Reading a Binder's Interface with a DUF2147 Protein, Change by Change

The target is a DUF2147 domain-containing protein from Pseudomonadota.

Target sequence: MKNATRATLLALACALLTPAAWAQSAAGTWKTIDDETKQAKALVQISEGADGQLSGRIVKLFNKPDAVCEKCDGANKGKPINGLTIVWGLKKDGEVWNGGEILDPKSGKVYSAKMKLVDGGSKLEVRGFLGVSLLGRTQVWERQ

Starting binder sequence: IWDNGVSAEAFEYNAALADRIFRLARSRGGSAAARRREIRRLARELFRSLRESNFPVDPEDRAIMARIRRLLNQ

Predicted complex (target, then binder):
Amino acid sequence: MKNATRATLLALACALLTPAAWAQSAAGTWKTIDDETKQAKALVQISEGADGQLSGRIVKLFNKPDAVCEKCDGANKGKPINGLTIVWGLKKDGEVWNGGEILDPKSGKVYSAKMKLVDGGSKLEVRGFLGVSLLGRTQVWERQ
Amino acid sequence: IWDNGVSAEAFEYNAALADRIFRLARSRGGSAAARRREIRRLARELFRSLRESNFPVDPEDRAIMARIRRLLNQ
């Protein structure tokens, strides 16, 4: 009787040890959606470095998996888009990550970036913007 | 993010206009009346360009446009 009761309590205790405040982290694999077709475009793996900064790498392209960054500058010119680091330098600032940059592999352009978890952490608002005005574009990525 | 109906060129043109507006609004050099006239000119061009480029406007962009409109009324 004691052993069966302890086994049941240990099972419940393990379930209760799941943090109620799930670590509010953007790390993980995220699916990007084409704004016009509503189809998946890519999977992006976001990682947190030792300094707490986030970066993101394309790990899958759903369309044109062999595409290269023809318009990229520098070391990225002509590199496969699959495997390309497209977001970096994001630092946590309260409820958002900001201060980073995002590369658009289609145009080769780099924009300022910020991110915020929404919908209970199941979605990631990603905004690329320019200048001091902060005019930009926002996409919503889906956690996988 | 960038695979929509707004070209990178149009996006960068609109952003540059907005930047010039906010830089002038922060400036204390020269004539205040001259700065306000130039802000009005740039804002009219920006709003024209946003309409012509079919620029999608999310809530954060609407807030930025509202800030520019308040500058026009000062």
């Amino acid at each position: 009787m004691k052993n069966a009761t302890r086994a049941t309590l240990l099972a419940l205790a393990c379930a209760l040890l799941t943090p109620a405040a799930w670590a509010q982290s953007a790390a993980g694999t995220w699916k990007t959606i084409d704004d016009e077709t509503k189809q998946a475009k890519a999977l992006v793996q976001i990682s947190e470095g030792a300094d707490g900064q986030l970066s993101g790498r394309i790990v899958k392209l759903f369309n044109k998996p062999d595409a290269v960054c023809e318009k990229c500058d520098g070391a990225n010119k002509g590199k496969p888009i699959n495997g390309l680091t497209i977001v970096w330098g994001l630092k946590k600032d309260g409820e958002v990550w900001n201060g980073g940059e995002i590369l658009d592999p289609k145009s080769g352009k780099v924009y300022s970036a910020k991110m915020k978890l929404v919908d209970g952490g199941s979605k990631l608002e990603v905004r690329g913007f320019l200048g001091v005005s902060l005019l930009g574009r926002t996409q919503v990525w889906e956690r996988q | 993010i960038w695979d929509n109906g707004v070209s990178a060129e149009a996006f960068e043109y609109n952003a540059a206009l907005a930047d010039r507006i906010f830089r002038l609004a922060r400036s204390r050099g020269g004539s205040a009346a001259a700065r306000r006239r130039e802000i009005r000119r740039l804002a009219r061009e920006l709003f024209r360009s946003l309409r012509e480029s079919n620029f999608p406007v999310d809530p954060e962009d609407r807030a930025i446009m509202a800030r520019i409109r308040r500058l026009l009324n000062q």

All structures and outcomes here are computed, not measured, so real experiments could show different effects on binding.

1. True or false: Asn4 to Pro, in the binder's N-terminal loop, would cost the starting sequence some of its binding to the target. False; the prediction is a large gain, and the change is kept. Asn4 makes only slight contact with the target's Asp35, Glu36 and Arg137, whereas Pro4 rests against the target's Tyr111. The neighbors resettle too. The backbone of binder Ile1 trades a hydrogen bond with target Gln139 for one with Thr32, the Trp2 side chain bonds to the backbone of target Arg137, and binder Asp3 forms a salt bridge with that same arginine. Trp2 does give up its packing against target Asp104 and Arg137. A likely reason for the gain is that proline, nonpolar and restricted in its backbone, suits a loop beside an aromatic residue.

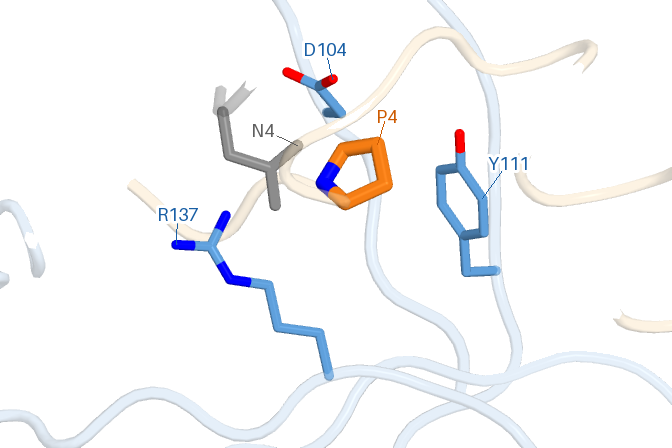
Asn4 to Pro, with the old side chain in gray, the new one in orange and target residues Asp104, Tyr111 and Arg137 in blue. Throughout, dashed lines are the polar contacts of just the one model drawn; the text counts only contacts that most of the models share.

2. Gain, loss or no change from Pro4 to Glu, made on the parent sequence that now carries Pro4? Loss, and a large one by prediction; Pro4 stays. Glu4 finds a partner, a salt bridge with the target's Lys106, but leaves Tyr111. Binder Ile1 shifts as well: its backbone bonds to target Asp104 and Gln139 instead of Thr32, and its side chain reaches Ile102 while leaving Ile58 and Pro105. The new salt bridge apparently does not repay the loss of proline's nonpolar contact and the rearranged loop.

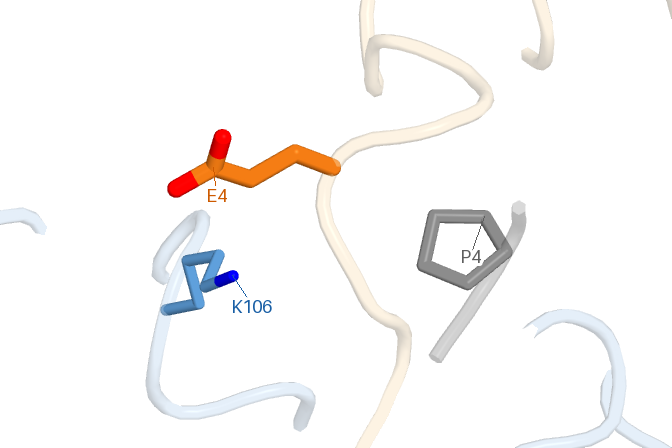
Pro4 to Glu, shown with target residue Lys106.

3. Is Trp2 to Phe, two residues earlier in the same loop, likely to be harmful to binding? Yes, likely very harmful, so the parent sequence is unchanged. Trp2 lies among the target's Ile102, Tyr111, Val126, Gly128 and Gln139, and its side chain bonds to the backbone of Arg137. Phe2 still covers Ile102, Tyr111 and Gly128 and now touches Arg137, but it loses Val126, Gln139 and the hydrogen bond. Nearby, binder Asp3 drops its salt bridge with Arg137 and comes close to the target's Asp34, a like charge, while binder Phe11 leaves Phe129. Phenylalanine is aromatic too, but it is smaller and has no polar group to replace the lost bond, which probably explains much of the result.

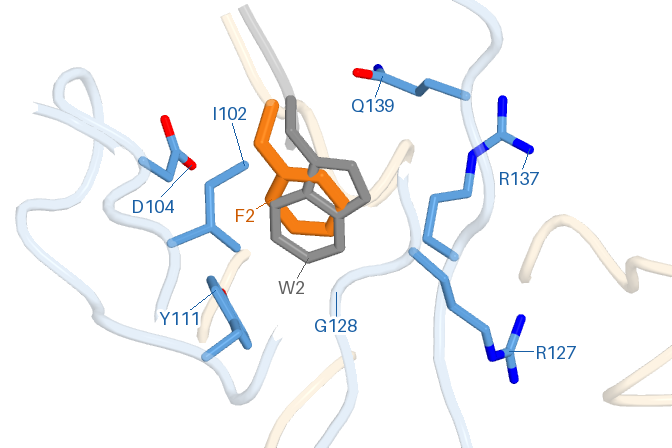
Trp2 to Phe, shown among target residues Ile102, Asp104, Tyr111, Arg127, Gly128, Arg137 and Gln139.

4. Is Asp3 to Leu deleterious to binding of the target? Yes, strongly so in the prediction, and Asp3 remains. This loop residue forms salt bridges with the target's Lys41 and Arg137, and its backbone bonds to Arg137 and Gln139. Leu3 keeps only the backbone bond to Gln139 and lies against the target's Lys106. Trp2 gains contact with Arg137 but leaves Val126, and binder Glu12 now touches Lys109. The simplest inference is one of charge: leucine cannot pair with the basic residues around this position.

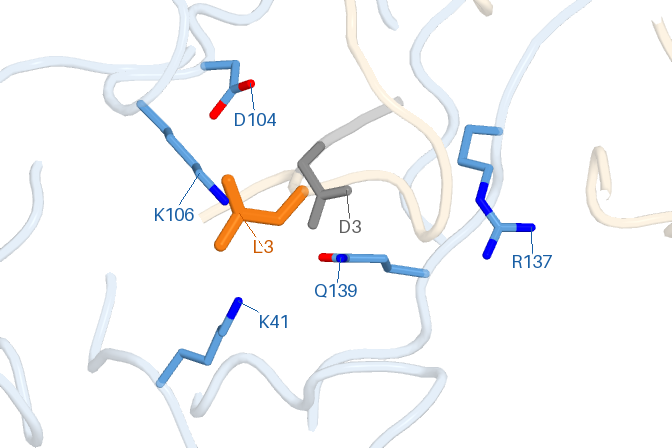
Asp3 to Leu, shown with target residues Lys41, Asp104, Lys106, Arg137 and Gln139.

5. Is Pro4 to Lys likely to strengthen binding? No, it probably weakens it, and by a large margin, so the parent sequence keeps Pro4. Lys4 leaves Tyr111 and has only a fleeting contact with the target's Arg137, which is also positively charged. Ile1 again loses its backbone bond to Thr32 and its packing on Ile58 and Pro105, touching Ile86 instead, while Asp3 moves near the like-charged Asp34. Glutamate and lysine carry opposite charges and both fare badly here, so the sign of the charge is unlikely to be the issue. What they share is the loss of proline.

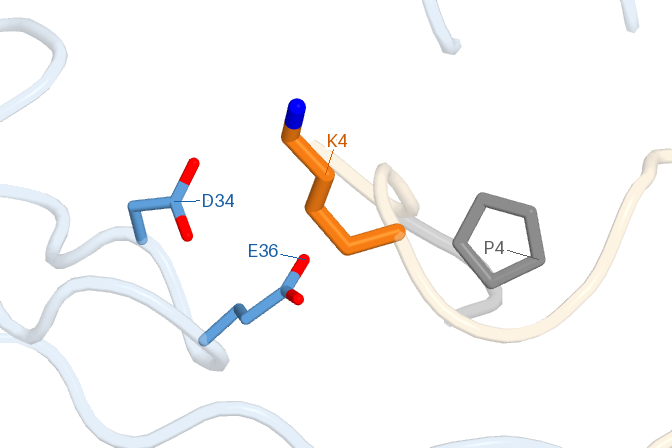
Pro4 to Lys, shown with target residues Asp34 and Glu36.

6. True or false: Arg26 to Gln, late in the binder's first helix, would cost the binder some of its binding to the target. False; binding is predicted to be retained at about the same level, and the parent sequence stands. Neither Arg26 nor Gln26 keeps any lasting contact with the target, and no other contact changes. A residue outside the interface can plausibly lose its charge with little effect on binding.

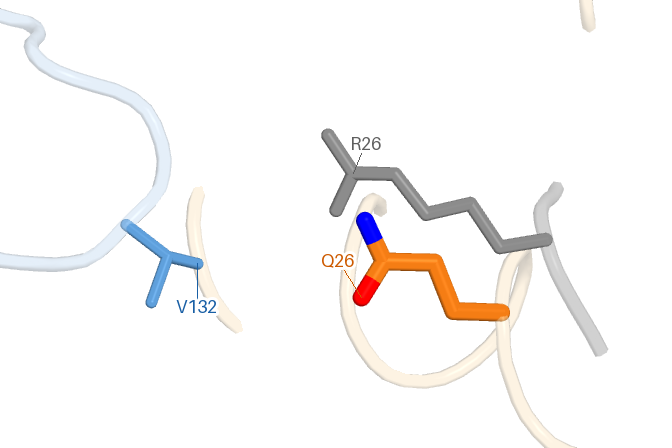
Arg26 to Gln, shown with target residue Val132.

7. Gain, loss or no change from Asp19 to Trp, in the middle of the first helix? No real change is predicted, and Asp19 is kept. That is surprising from the contacts. The Asp19 side chain bonds to the backbones of the target's Val132 and Ser133 and to the Ser133 side chain, and it also touches Gly131. Trp19 keeps only Val132. Elsewhere, Asp3 loses its salt bridge with Arg137, Phe11 leaves Leu130 and Phe22 leaves Ser133, while Ile1 gains Leu61 and Trp2 gains Asp104 and Arg137. Tryptophan's large nonpolar surface may offset some of the lost bonds, but the contacts do not settle the matter.

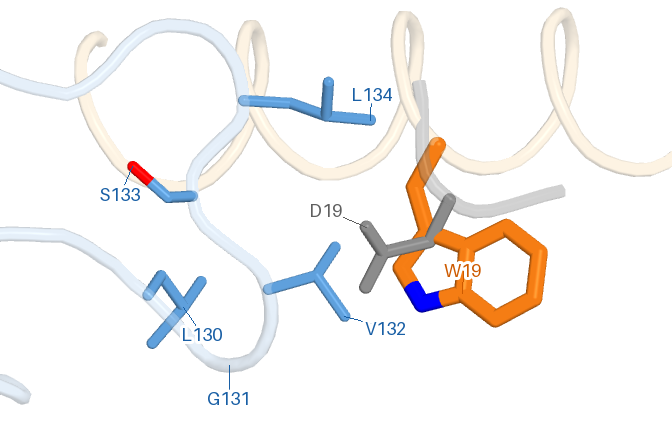
Asp19 to Trp, shown with target residues Leu130, Gly131, Val132, Ser133 and Leu134.

8. Is Phe22 to Leu, one helical turn further on, likely to be harmful to binding? Yes, likely harmful, though less severely than the losses in the N-terminal loop; Phe22 stays. Both side chains lie against the target's Ser133, so the local contact survives. Other contacts move: Asp3 loses its salt bridge with Arg137 while binder Asp58 gains one, Trp2 touches Arg137, and Phe11 leaves Phe129. Leucine is smaller and lacks an aromatic ring, which may make it a poorer filler here, but the contacts give only a partial explanation.

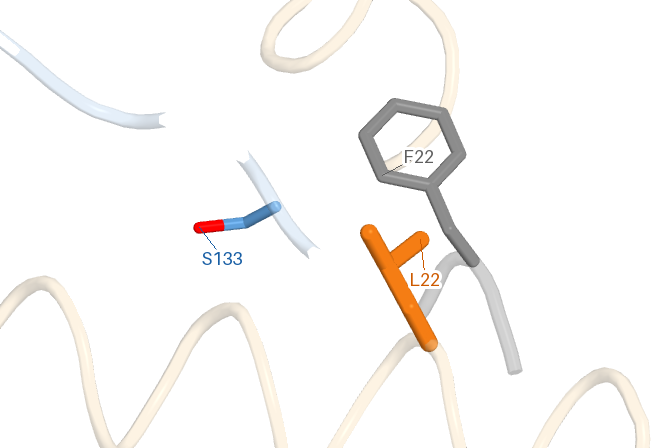
Phe22 to Leu, shown with target residue Ser133.

9. Is Arg23 to Gln, the next helix residue, deleterious to binding of the target? No, it is predicted to be neutral, and the parent sequence remains as it was. Arg23 only grazes the target's Val132, and Gln23 has no lasting contact at all. Asp19 also leaves Val132. Since the arginine has no charged partner on the target, giving up its charge probably costs little.

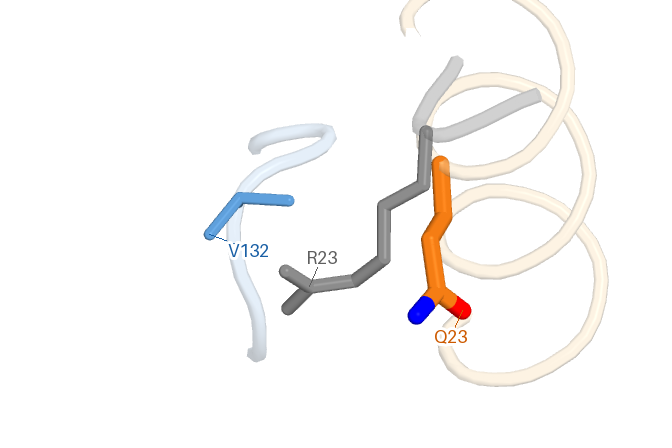
Arg23 to Gln, shown with target residue Val132.

10. Is Glu60 to Gln, at the start of the binder's third helix, likely to strengthen binding? No, it is probably neutral, and Glu60 is retained. Glu60 forms salt bridges with the target's Lys114 and Arg127 and lies against Arg127. Gln60 keeps that packing and replaces the Arg127 salt bridge with a hydrogen bond, but Lys114 loses its partner. Glutamine is about the same size and still polar, which probably lets it stand in for glutamate.

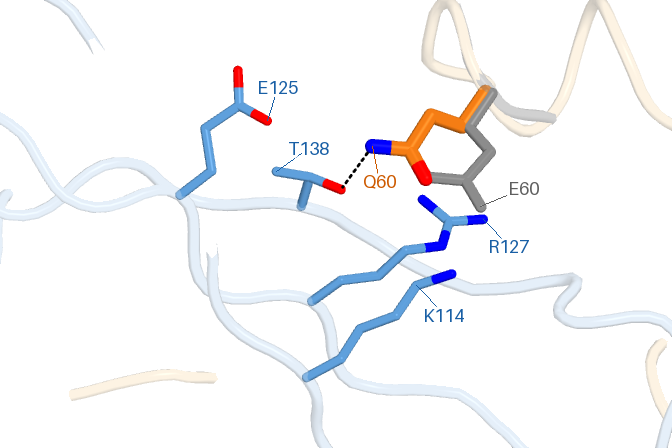
Glu60 to Gln, shown with target residues Lys114, Glu125, Arg127 and Thr138.

11. True or false: Arg23 to Asn would cost the binder some of its binding to the target. False; binding is again predicted to hold at about the same level, and Arg23 stays. Asn23 brushes Val132 much as the arginine does. The one other difference is a lost backbone bond between binder Asp3 and target Gln139. Like glutamine, the shorter asparagine is tolerated, which suggests that this position on the helix asks for little beyond a polar residue.

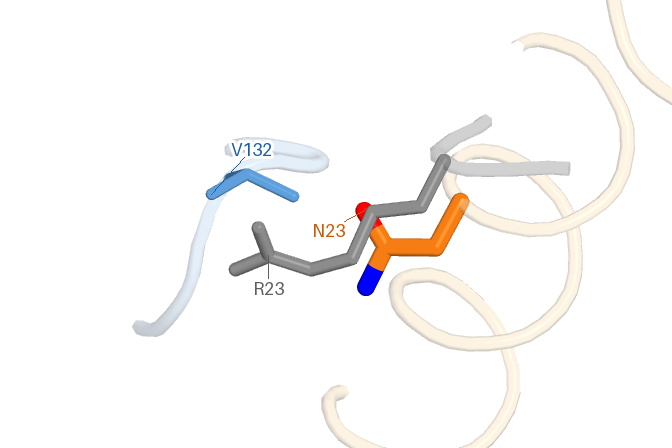
Arg23 to Asn, shown with target residue Val132.

12. Gain, loss or no change from Trp2 to Thr? Loss, and a large one by prediction, so Trp2 is kept. Thr2 abandons all of the tryptophan's contacts, including the bond to the Arg137 backbone, and retains just a faint touch on the target's Asp104. Ile1 loses its backbone bond to Thr32, Asp3 its backbone bond to Gln139, and Phe11 its contact with Phe129; Glu12 gains Lys109. Threonine is polar but far too small to fill the tryptophan's place, the likeliest reason for the drop.

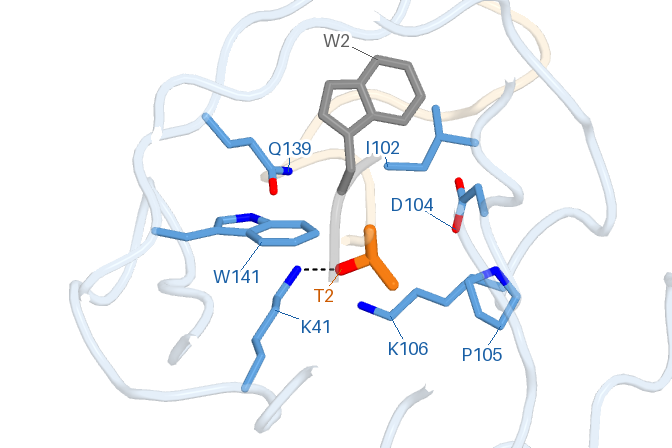
Trp2 to Thr, shown with target residues Lys41, Ile102, Asp104, Pro105, Lys106, Gln139 and Trp141.

13. Is Asp19 to Pro likely to be harmful to binding? Yes, likely very harmful, and Asp19 remains. Pro19 touches Val132 and Ser133 but makes none of the aspartate's hydrogen bonds. Phe22 also leaves Ser133, and binder Phe55 leaves Leu135. Tryptophan gives up the same bonds at this position with little predicted effect, so their loss alone is a poor explanation. More probably the trouble is proline itself, which tends to disrupt the middle of a helix.

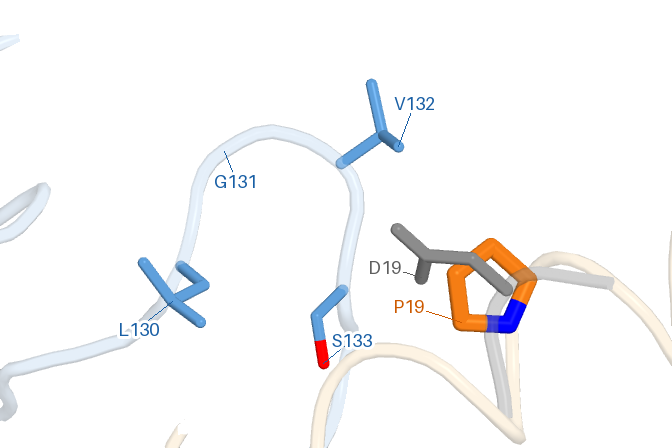
Asp19 to Pro, shown with target residues Leu130, Gly131, Val132 and Ser133.

14. Is Asp61 to Thr, in the third helix, deleterious to binding of the target? No; it is predicted to be advantageous, a plain gain, and Thr61 joins the parent sequence. Asp61 forms a salt bridge with the target's Arg127, lies against Leu135 and bonds through its side chain to the backbone of Gly136. Thr61 keeps the last two and replaces the salt bridge with a hydrogen bond to Arg127. Binder Ala18 gains contact with Leu135, while Asp3 loses its backbone bond to Gln139 and Asp58 its bond to the Thr138 side chain. Threonine's methyl group may suit Leu135 better than a charge does, though the contacts alone do not prove it.

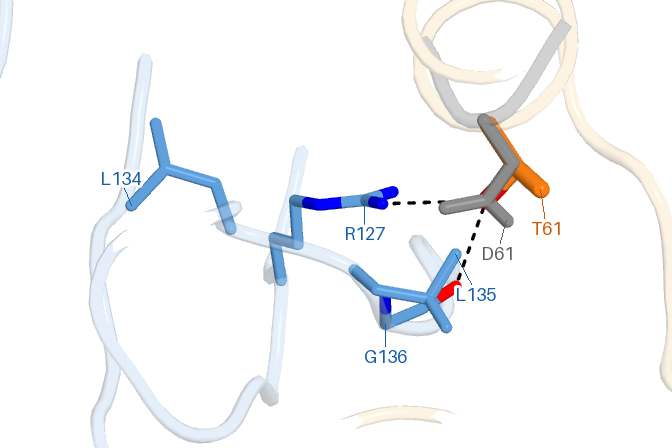
Asp61 to Thr, shown with target residues Arg127, Leu134, Leu135 and Gly136.

15. Is Trp2 to Phe, now tried alongside Thr61, likely to strengthen binding? No, it probably weakens it, again by a large margin, and Trp2 stays. As before, Phe2 covers Ile102, Tyr111, Gly128 and Arg137 but misses Val126, Gln139 and the bond to the Arg137 backbone. Asp3 loses its salt bridges with Lys41 and Arg137 and exchanges its backbone bond to Arg137 for one to Gln139. Glu12 gains a salt bridge with Lys109. The same verdict on two parent sequences supports the inference that the smaller ring, without a polar group, is a poor substitute.

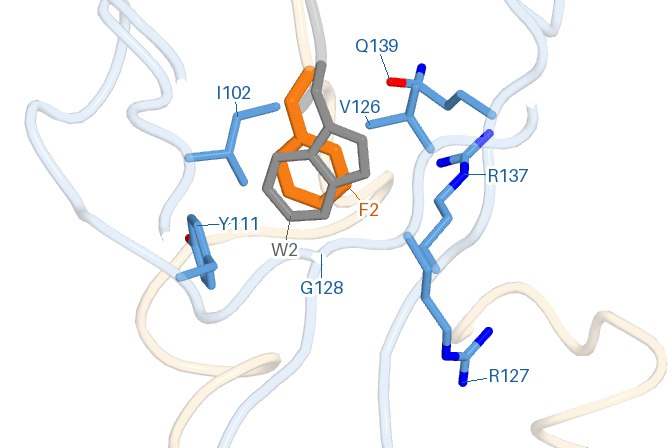
Trp2 to Phe in the sequence carrying Thr61, shown with target residues Ile102, Tyr111, Val126, Arg127, Gly128, Arg137 and Gln139.

16. True or false: Asp58 to Thr, in the loop before the third helix, would cost the binder some of its binding to the target. True; a large loss is predicted, and Asp58 is kept. The Asp58 side chain pairs with the target's Arg127 and bonds to the backbone of Thr138. Thr58 does neither, only skimming Arg127, Gly136 and Thr138. Asp3 also loses Lys41, Ala18 loses Leu135, Phe55 loses Gly136, and Glu60 comes near the like-charged Glu125; Arg23 gains Val132. Threonine serves at position 61 but not here, probably because it has no charge to pair with Arg127 and, at this spot, makes no hydrogen bond in its place.

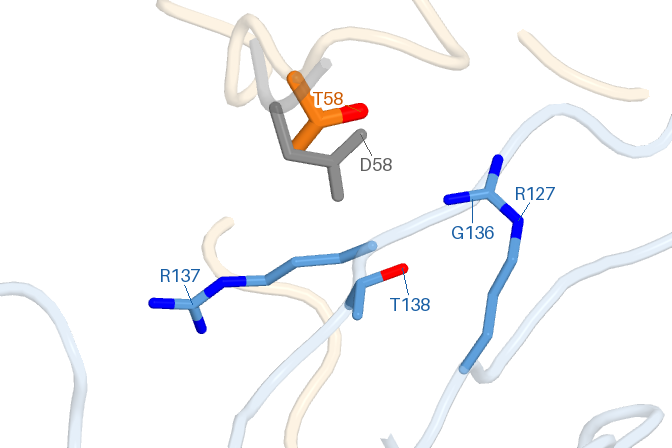
Asp58 to Thr, shown with target residues Arg127, Gly136, Arg137 and Thr138.

17. Gain, loss or no change from Asn14 to Met, in the first helix? Gain, a plain one by prediction, and Met14 enters the parent sequence. Both side chains make only marginal contact with the target's Leu135, so the benefit does not show at the residue itself. Nearby, Phe11 gains Leu135, and Glu12 gains both packing and a hydrogen bond with Tyr111. Against that, Asp3 loses a side-chain bond to Gln139, Pro4 leaves Tyr111 and Ala18 leaves Leu135. Methionine's nonpolar character may suit this edge of the interface better than asparagine's polarity, but that is a tentative reading.

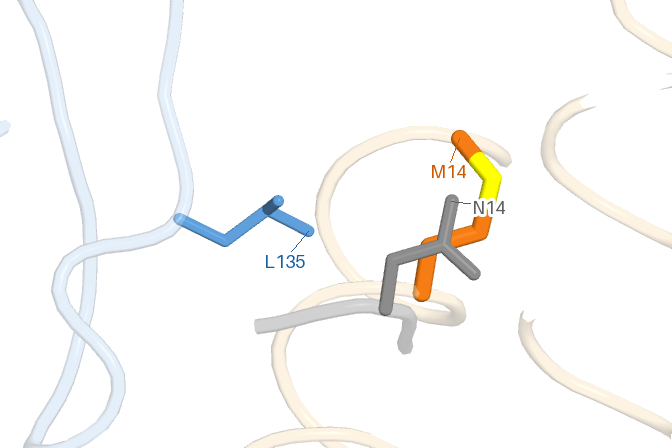
Asn14 to Met, shown with target residue Leu135.

18. Is Glu12 to His, also in the first helix, likely to be harmful to binding? No, likely neutral, and Glu12 is retained. Both side chains lie against the target's Lys109, Tyr111 and Leu130, and both form a hydrogen bond with Tyr111. Histidine is polar enough to keep that bond, which probably explains why so little changes.

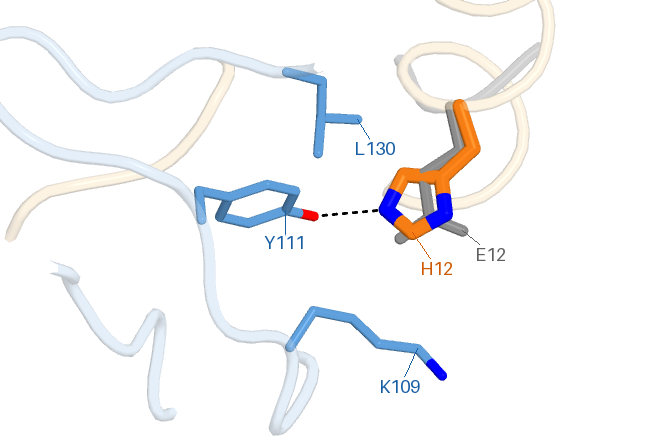
Glu12 to His, shown with target residues Lys109, Tyr111 and Leu130.

19. Is Ala15 to Met, one residue after Met14, deleterious to binding of the target? Yes, it is predicted to be plainly deleterious, so Ala15 stays. Met15 actually touches more of the target, adding Leu135 and Gly136 to the alanine's Leu130. But Phe11 loses Phe129, Leu130 and Leu135. Asp3 gains a side-chain bond to Gln139, and binder Ala18 and Leu46 gain Leu135, without rescuing the prediction. The longer side chain probably crowds the space that Phe11 uses.

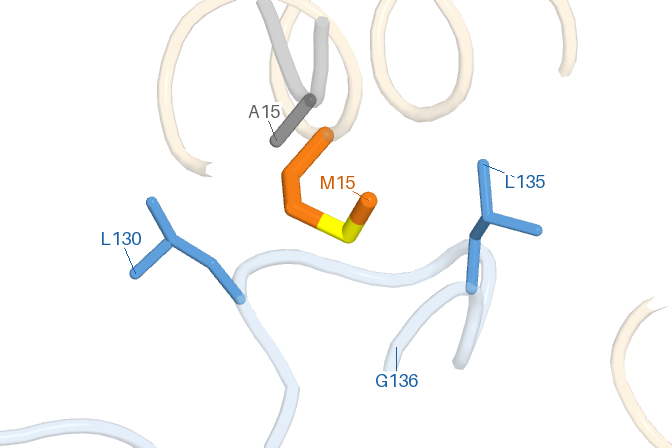
Ala15 to Met, shown with target residues Leu130, Leu135 and Gly136.

The best design is therefore the parent sequence from step 17, which carries Asn4 to Pro, Asp61 to Thr and Asn14 to Met. It is predicted to bind far better than the starting sequence.

Final binder sequence: IWDPGVSAEAFEYMAALADRIFRLARSRGGSAAARRREIRRLARELFRSLRESNFPVDPETRAIMARIRRLLNQ

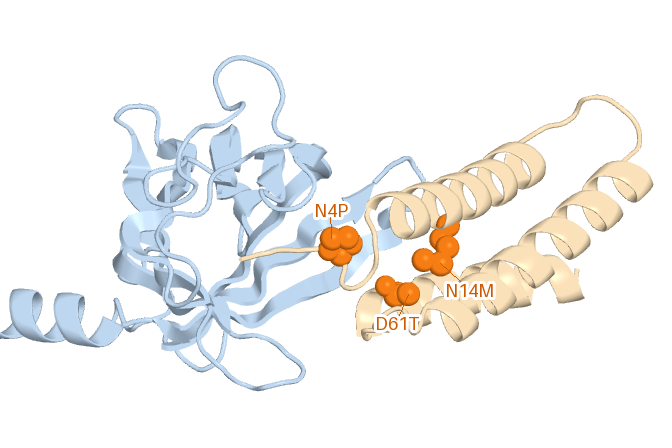
The whole final complex, with the target in pale blue, the binder in pale orange and the side chains that differ from the start as orange spheres.

What does this target want from a binder? In the N-terminal loop, the predictions favor a tryptophan at position 2, large and aromatic with a polar group, over Phe or Thr. They favor an acid at position 3 facing Lys41 and Arg137, and proline at position 4 over Asn, Glu or Lys. Pro4 no longer touches Tyr111 in the final model, so its value may lie more in the loop than in that contact.

On the first helix, Phe11 covers a nonpolar patch that includes Phe129, Leu130 and Leu135. The predictions favor keeping its neighbor at 15 small, a nonpolar Met at 14 and an aromatic Phe at 22. Position 12 accepts Glu or His, and position 19 accepts Asp or Trp but not Pro. Positions 23 and 26 tolerate uncharged polar residues.

Around Arg127, the predictions favor an acid at 58, while 60 accepts Glu or Gln and 61 does better with Thr than with Asp. The things to avoid are shrinking Trp2, removing the charge at 3 or 58, replacing Pro4 with a charged residue, putting proline inside the helix, and adding bulk beside Phe11. A new contact is not enough by itself: Glu4 and Met15 both gain some, and both are predicted to bind less well.